A two-helix minibinder against a gamma-glutamylcyclotransferase family protein

The target was a gamma-glutamylcyclotransferase family protein from Ditrysia, possibly a single domain of it.

Target sequence: MIHLTVRPLSYIRQSKVKYFSEMTHKVFVYGTLKRNEPNHHWLTAPENGYGKFIAEGRTRTKYPLIIATKYNIPFLIYSPGQGNNVRGEIYEVDNIMLSKLDILEDHPNYYIREIDDIEVEKTDTNDVETVKCWVYFLKSFKQELLSRPQMDNYSSGGSHGLPYMESNNESTLEDLDDITRK

Starting binder, 65 residues: SNEEEIDKLLDILMALEKILEIVLKMLRQVPPKDKEKRKILKKMADDIIRKMQKIYKKIRELMEQ

Modelled complex:
């Protein structure tokens, strides 16, 4: 016997609120969005949505992390098995914040986000926990980028010799033609 | 009532999310060289996001009363 029920308005209201509040994602950031880096405020600004620091971590797969463009922007190259296990930070974000990050990273035109495994060391244990996170990669890239110095940790202060150069806002990704394969 | 206002705000929020999806789809279809159109669409998306956040905050405040 199948029972047909009409859901009350309060249930529908709660489902809509749950959709907006409980659809969260884990995002791994390795560049200017990290704490104490120039663009971190995007993750903390309430007008952009919900964002919460979860943990520091490393990519399980090795990737090249390089600096490119005249603005000295960090790029994580989708060339698995090359480079380093890249250090970064995991954030829990809502759908609104994820949309904002996609706009900032110009997904999917230049950066492509993929789910990837991020390893987090447990405090006071020997265990490593794996967390599945969205990660933004440069997938269509000129091969000469792989000859640049590859690092395991980004700093805007330029310990790698290439300090971050603030652009005039939205134009930061406009010069990607110099680094992307057509 | 608060319940009626919450329902109206949720309807607006759902509509804005649909509009945001359309704007983001348009943005993904604009050639990278058309920087002016991309700038306009990014601003539209940002404005929608800000409106959605204000509405969501209001809904949470009303639910706490």

The target's site included a helical stretch from L9 to F20, a patch around E47, the segment from D94 to Y110, and acidic residues near the C-terminus. The binder met it with two helices joined by a loop. All structures and binding changes described here were computed, and none was measured.

The first candidate carried L10F/L27W/K33L/K35L, which was predicted to hinder binding. In the starting binder, L10 of the first helix lay against target R13, K16 and V17, and K35 of the second formed a salt bridge with target E174. Leucine could not keep that bridge, but the candidate had no reliably modelled placement, so the cause stayed open.

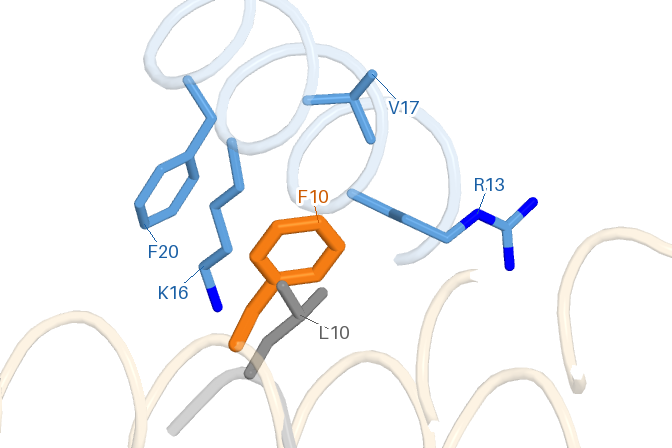
Binder L10F near target R13, K16, V17 and F20, with the old side chain gray, the new one orange and target residues blue. These views use one predicted model apiece and draw its polar contacts as dashes; the text goes by what most predictions agree on, which may be fewer bonds.

The binder with L20P/R28Y/A45M was expected to bind less avidly than the starting design, still the current lead. Binder R28 had rested against target P108, and A45 against target I103. Again the placement was uncertain. Proline at position 20 may have disrupted the first helix, since it lacks the backbone hydrogen needed for helical hydrogen bonding.

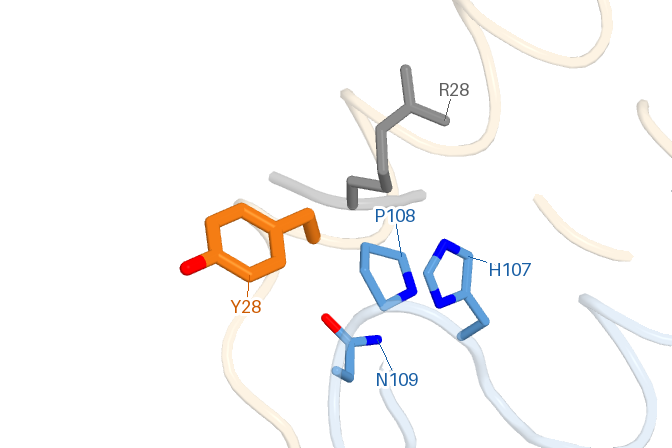
Binder R28Y near target H107, P108 and N109.

For D7E/L10F/R28E, predicted binding was weaker than the current lead's. The changes lengthened the acid paired with target R13, enlarged binder residue 10 and reversed the charge beside target P108. No dependable complex emerged to show what went amiss.

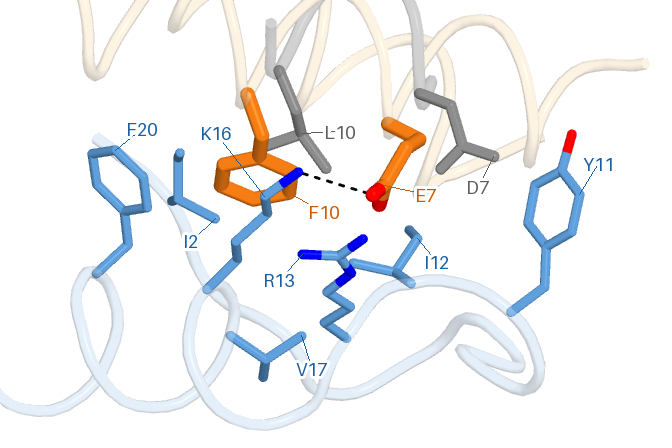
Binder L10F and D7E near target R13, K16, V17 and F20.

In modelled binding, E3D/L10F/L13F/L24R made the binder superior to the current lead, which it replaced. Along the first helix, D3 formed a salt bridge with target R13, while D7 switched from R13 to K16. Binder F10 lay against target K16, Y19 and F20, and F13 extended the old leucine's contact with F20 to I96. Binder R24 kept the contact with target I103 and added a salt bridge to D102. Aromatic packing and charge pairing plausibly both helped, though no single change could be credited. L10F had also appeared in two losing candidates, a reminder that a group's result says little about each member.

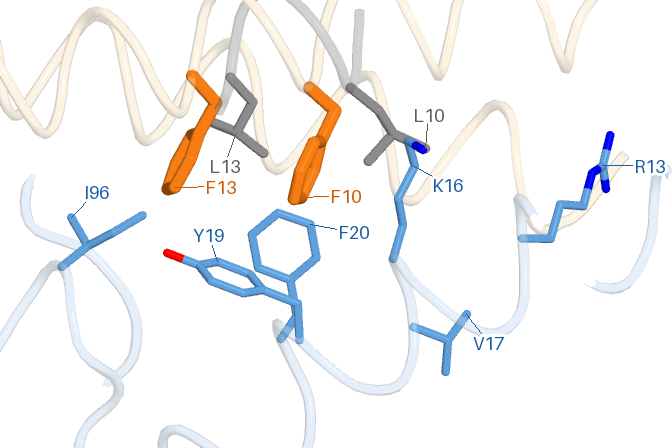
Binder L10F and L13F near target K16, Y19, F20 and I96.

The binder with Y56K was predicted to outbind the current lead, and the change was kept. In the second helix, Y56 had lain against target F20 and I96. Lysine preserved those contacts and added a salt bridge to target D94. Its hydrocarbon stem and charged tip probably suited a hydrophobic patch with an acid at its edge.

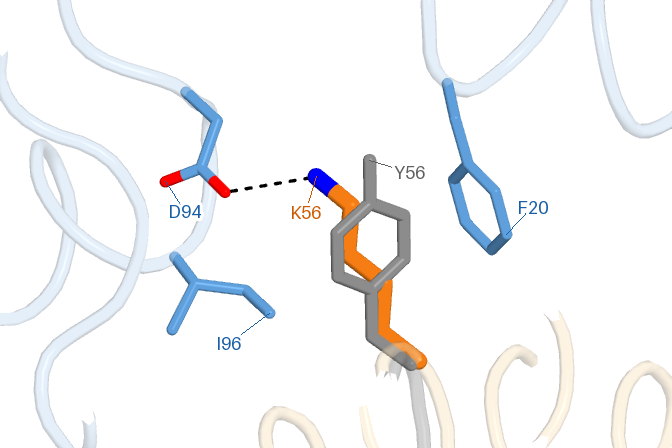
Binder Y56K near target F20, D94 and I96.

Next came N2W, which tended to worsen predicted binding and was dropped. At the start of the first helix, asparagine had only grazed target R13, whereas tryptophan rested against it. The added contact did not explain the loss.

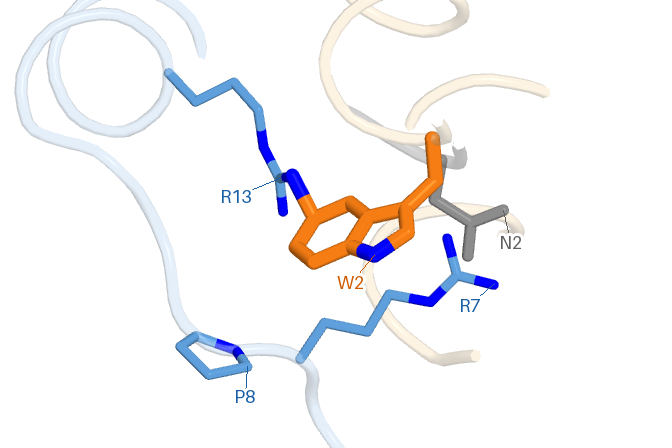
Binder N2W near target R7, P8 and R13.

For this binder, D46F helped predicted binding and joined the lead. Binder D46, in the second helix, had formed a salt bridge with target K100. Phenylalanine instead lay against K100, I103 and L104, while binder A45 lost its contact with I103. Covering this largely nonpolar surface was apparently worth more than the ion pair.

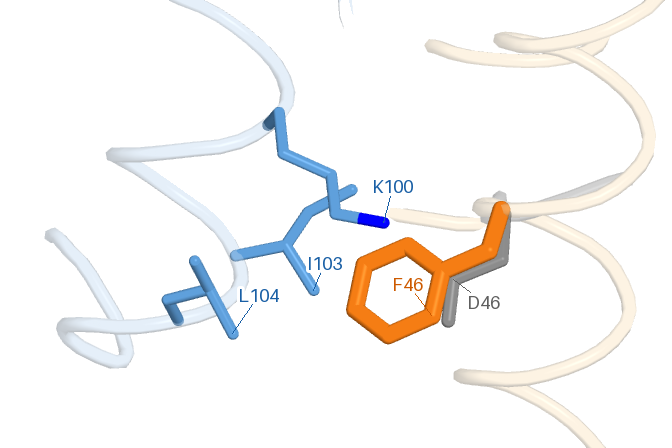
Binder D46F near target K100, I103 and L104.

With F13M/L27F/K56N, the binder was expected to bind less avidly than the current lead. Binder M13 still touched target F20 but no longer I96. Binder N56 hydrogen-bonded to target S21 but gave up F20 and the salt bridge to D94. A new contact between binder F27 and target D106 seemingly did not offset these losses.

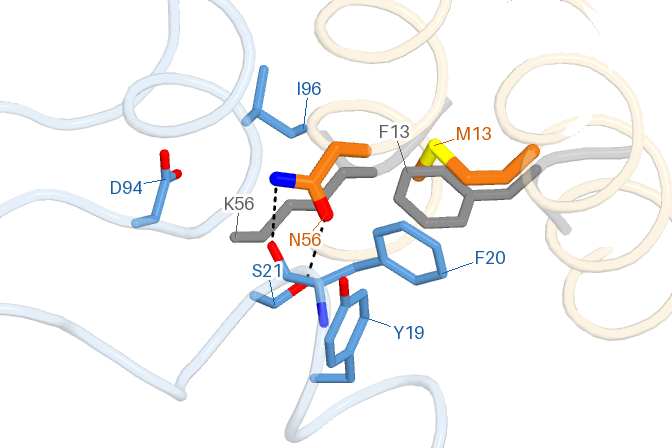
Binder K56N and F13M near target F20, S21, D94 and I96.

The P32L variant was computed to bind about as strongly as the current lead, which stayed in place. In the binder's loop, proline had rested on target Y110, while leucine only brushed D106 and D177. That contact with Y110 appeared dispensable here.

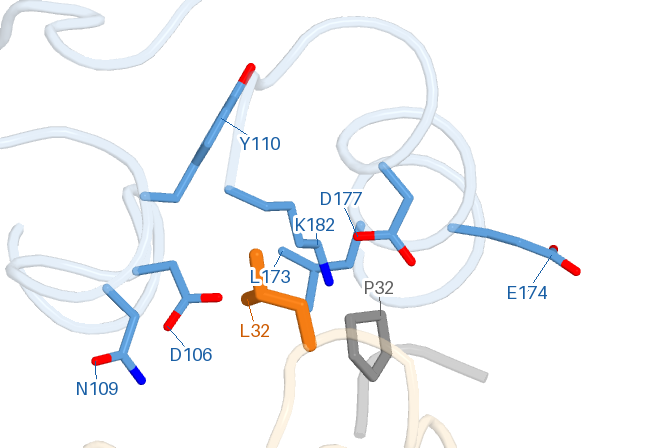
Binder P32L near target D106, Y110 and D177.

In predicted binding, R24H/L27Y/K39Q/I59L made the binder far inferior to the current lead. Binder H24 still touched target D102 but lost the salt bridge and the contact with I103. Binder residues 27 and 39 remained marginal, and L59 met target F20 as isoleucine had. The loss of arginine was the likeliest cause, although it was not isolated.

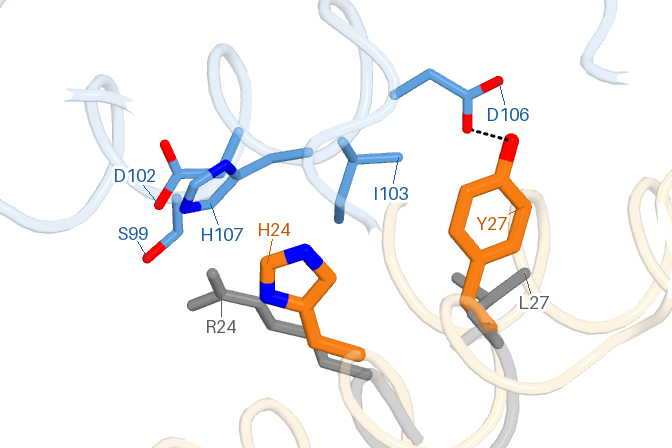
Binder R24H and L27Y near target D102, I103 and D106.

The binder with I49S was predicted to underperform the current lead by a wide margin. From the second helix, I49 had fitted against target S99 and K100, whereas serine only skimmed E47 and I96. Binder K42 gained a salt bridge to target E170, yet this single change was still costly, suggesting that position 49 needed nonpolar bulk.

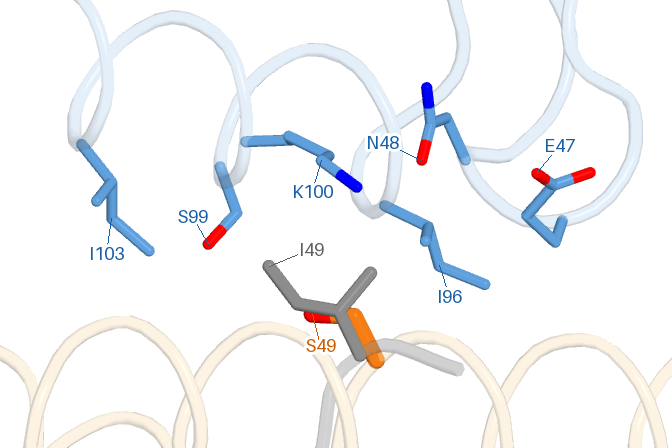
Binder I49S near target E47, I96, S99 and K100.

Then came F10L/R24P/K42Q/I49Y, which greatly worsened predicted binding and left the binder without a credible placement. It removed the ring beside target Y19 and F20, put a helix-breaking proline in place of the arginine paired with target D102, and enlarged the side chain facing target S99 and K100. Any of these could have contributed.

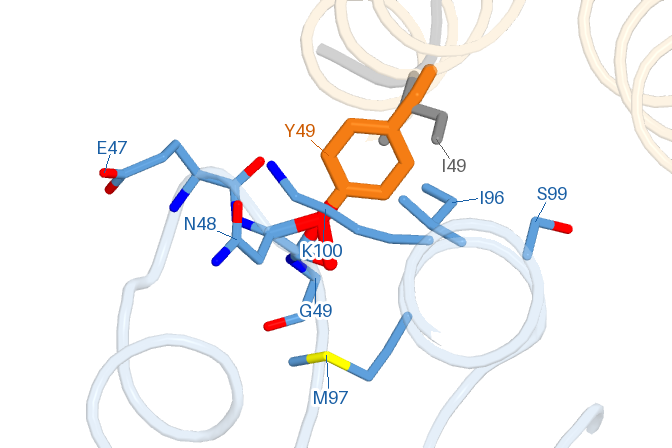
Binder I49Y near target N48, I96, S99 and K100.

For this binder, F13P severely hindered predicted binding. Proline retained contact with target F20 but not I96, and neighboring binder F10 lost target Y19. Losing the ring and distorting the first helix probably both mattered, and new salt bridges elsewhere did not compensate.

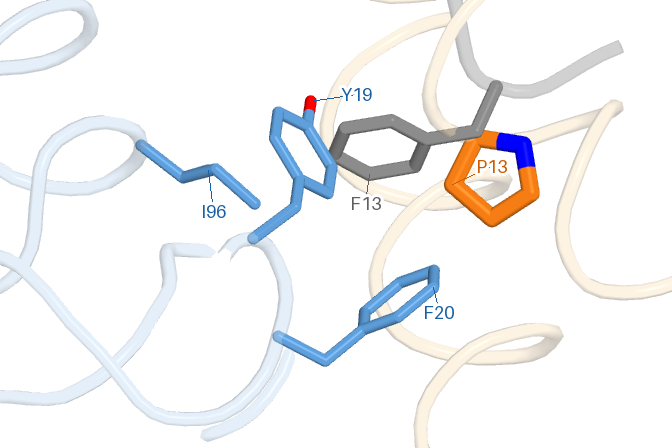
Binder F13P near target Y19, F20 and I96.

The binder with R28E/P32L/Q53A was expected to bind far more avidly than the current lead, and all three changes were carried forward. Binder E28 kept arginine's contact with target P108 and the backbone hydrogen bond with N109. Binder L32 now lay against target D106, N109 and Y110. In the second helix, alanine gave up Q53's hydrogen bond to the backbone of target P46 and its contacts with G49 and I96, retaining only E47. Meanwhile binder I49 reached target N48, and K42 paired with target D106. The smaller residue 53 may have let the helix settle better, but P32L alone had been neutral and R28E had appeared in a losing group, so the gain could only be assigned to the combination.

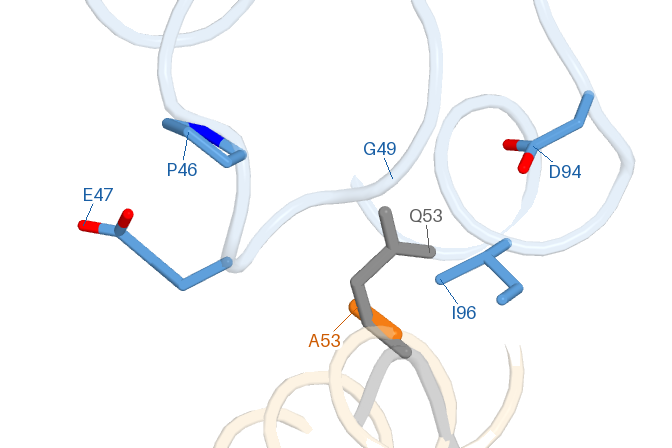
Binder Q53A near target P46, E47, G49 and I96.

For E17D, modelled binding was about as strong as the current lead's, and glutamate stayed. In the first helix, E17 had hydrogen-bonded to target Y19, while the shorter aspartate made no lasting contact. That bond apparently contributed little.

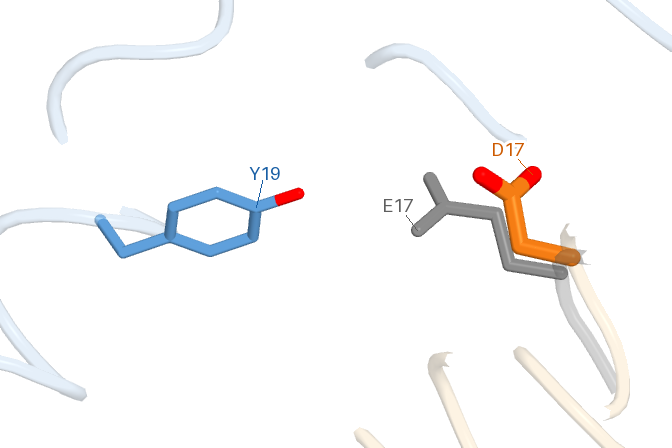
Binder E17D near target Y19.

In computed binding, L32W left the binder on par with the current lead, and it was not adopted. Tryptophan in the loop kept target D106 and Y110 and exchanged N109 for L173 and L176, while binder R38 lost its salt bridge to D106. The gains and losses may have cancelled.

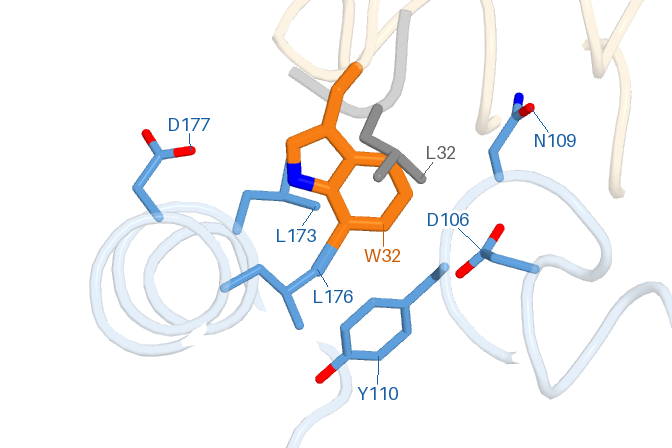
Binder L32W near target D106, Y110, L173 and L176.

The binder with I6T/M14F/L20I/F46L was predicted to fall far short of the current lead. Binder L46 kept target K100 and I103 but did not reach L104. Binder T6 and I20 made little or no contact, and F14 met target Y19 as methionine had, while F10 lost Y19. The shortfall at position 46 fitted the earlier gain from phenylalanine, though the other changes may have shared the blame.

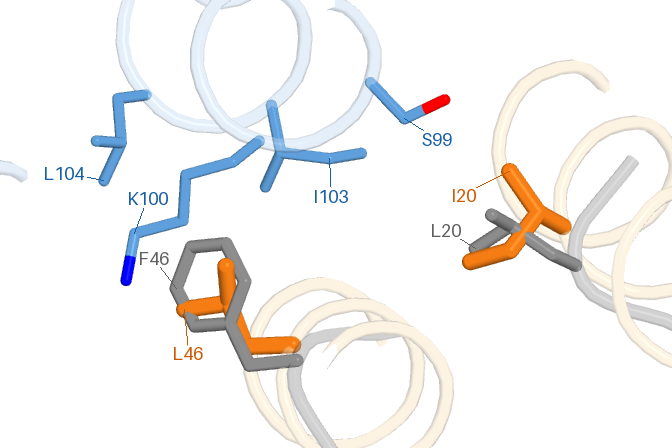
Binder F46L and L20I near target S99, K100, I103 and L104.

Consider I6E/F13L/R24Y/E28S, which worsened predicted binding and was set aside. Binder E6 gained a salt bridge to target K16, but L13 touched target Y19 in place of F20 and I96. Binder Y24 stayed against target D102 and I103 and hydrogen-bonded to the backbone of H107, giving up arginine's salt bridge to D102 and hydrogen bond to S99. Binder S28 lost target P108. The new polar contacts probably could not make up for what was lost.

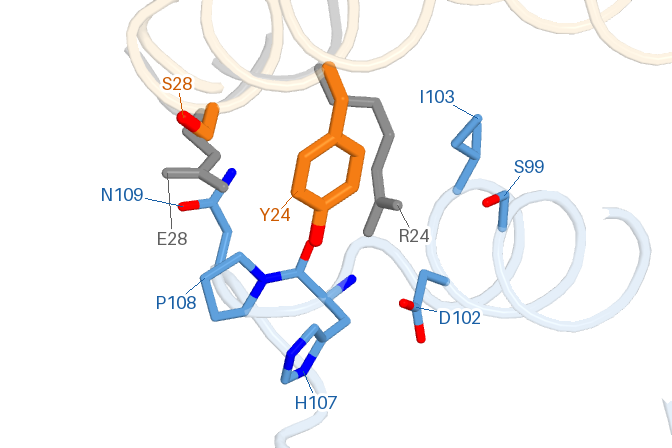
Binder R24Y and E28S near target S99, D102, I103, H107 and P108.

The best design overall was the lead formed by R28E/P32L/Q53A, which also carried E3D/L10F/L13F/L24R, Y56K and D46F. It had a confidently modelled interface and was predicted to bind far better than the starting binder.

Final sequence: SNDEEIDKLFDIFMALEKILEIVRKMLEQVPLKDKEKRKILKKMAFDIIRKMAKIKKKIRELMEQ

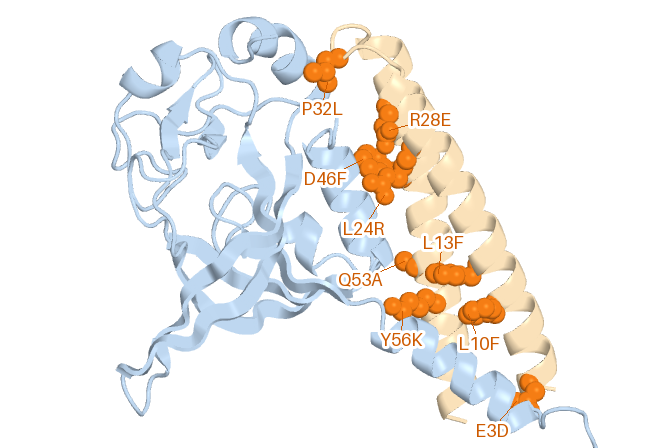
The final complex, with the target pale blue, the binder pale orange and side chains that differ from the start shown as orange spheres.

Against this target, the predictions favored nonpolar coverage of two neighboring surfaces. Binder F10 and F13 together covered target Y19, F20 and I96, while F46 and I49 covered the stretch from target S99 to L104. Single changes supported phenylalanine at 13 and 46 and isoleucine at 49. Long basic side chains were favored where those surfaces bordered an acid: binder K56 by target D94 and, on evidence from grouped changes, R24 by target D102. Binder D3 and D7 complemented target R13 and K16, and E28, L32 and A53 were favored as a set. Binder positions 17 and 32 tolerated the single substitutions tried.

The predictions argued against proline within the first helix, serine at 49 and tryptophan at 2. Every candidate that replaced F13, R24, F46 or K56 once it was in place also fared worse. An added contact was no guarantee of improvement, and even a salt bridge could be worth trading for broader hydrophobic packing.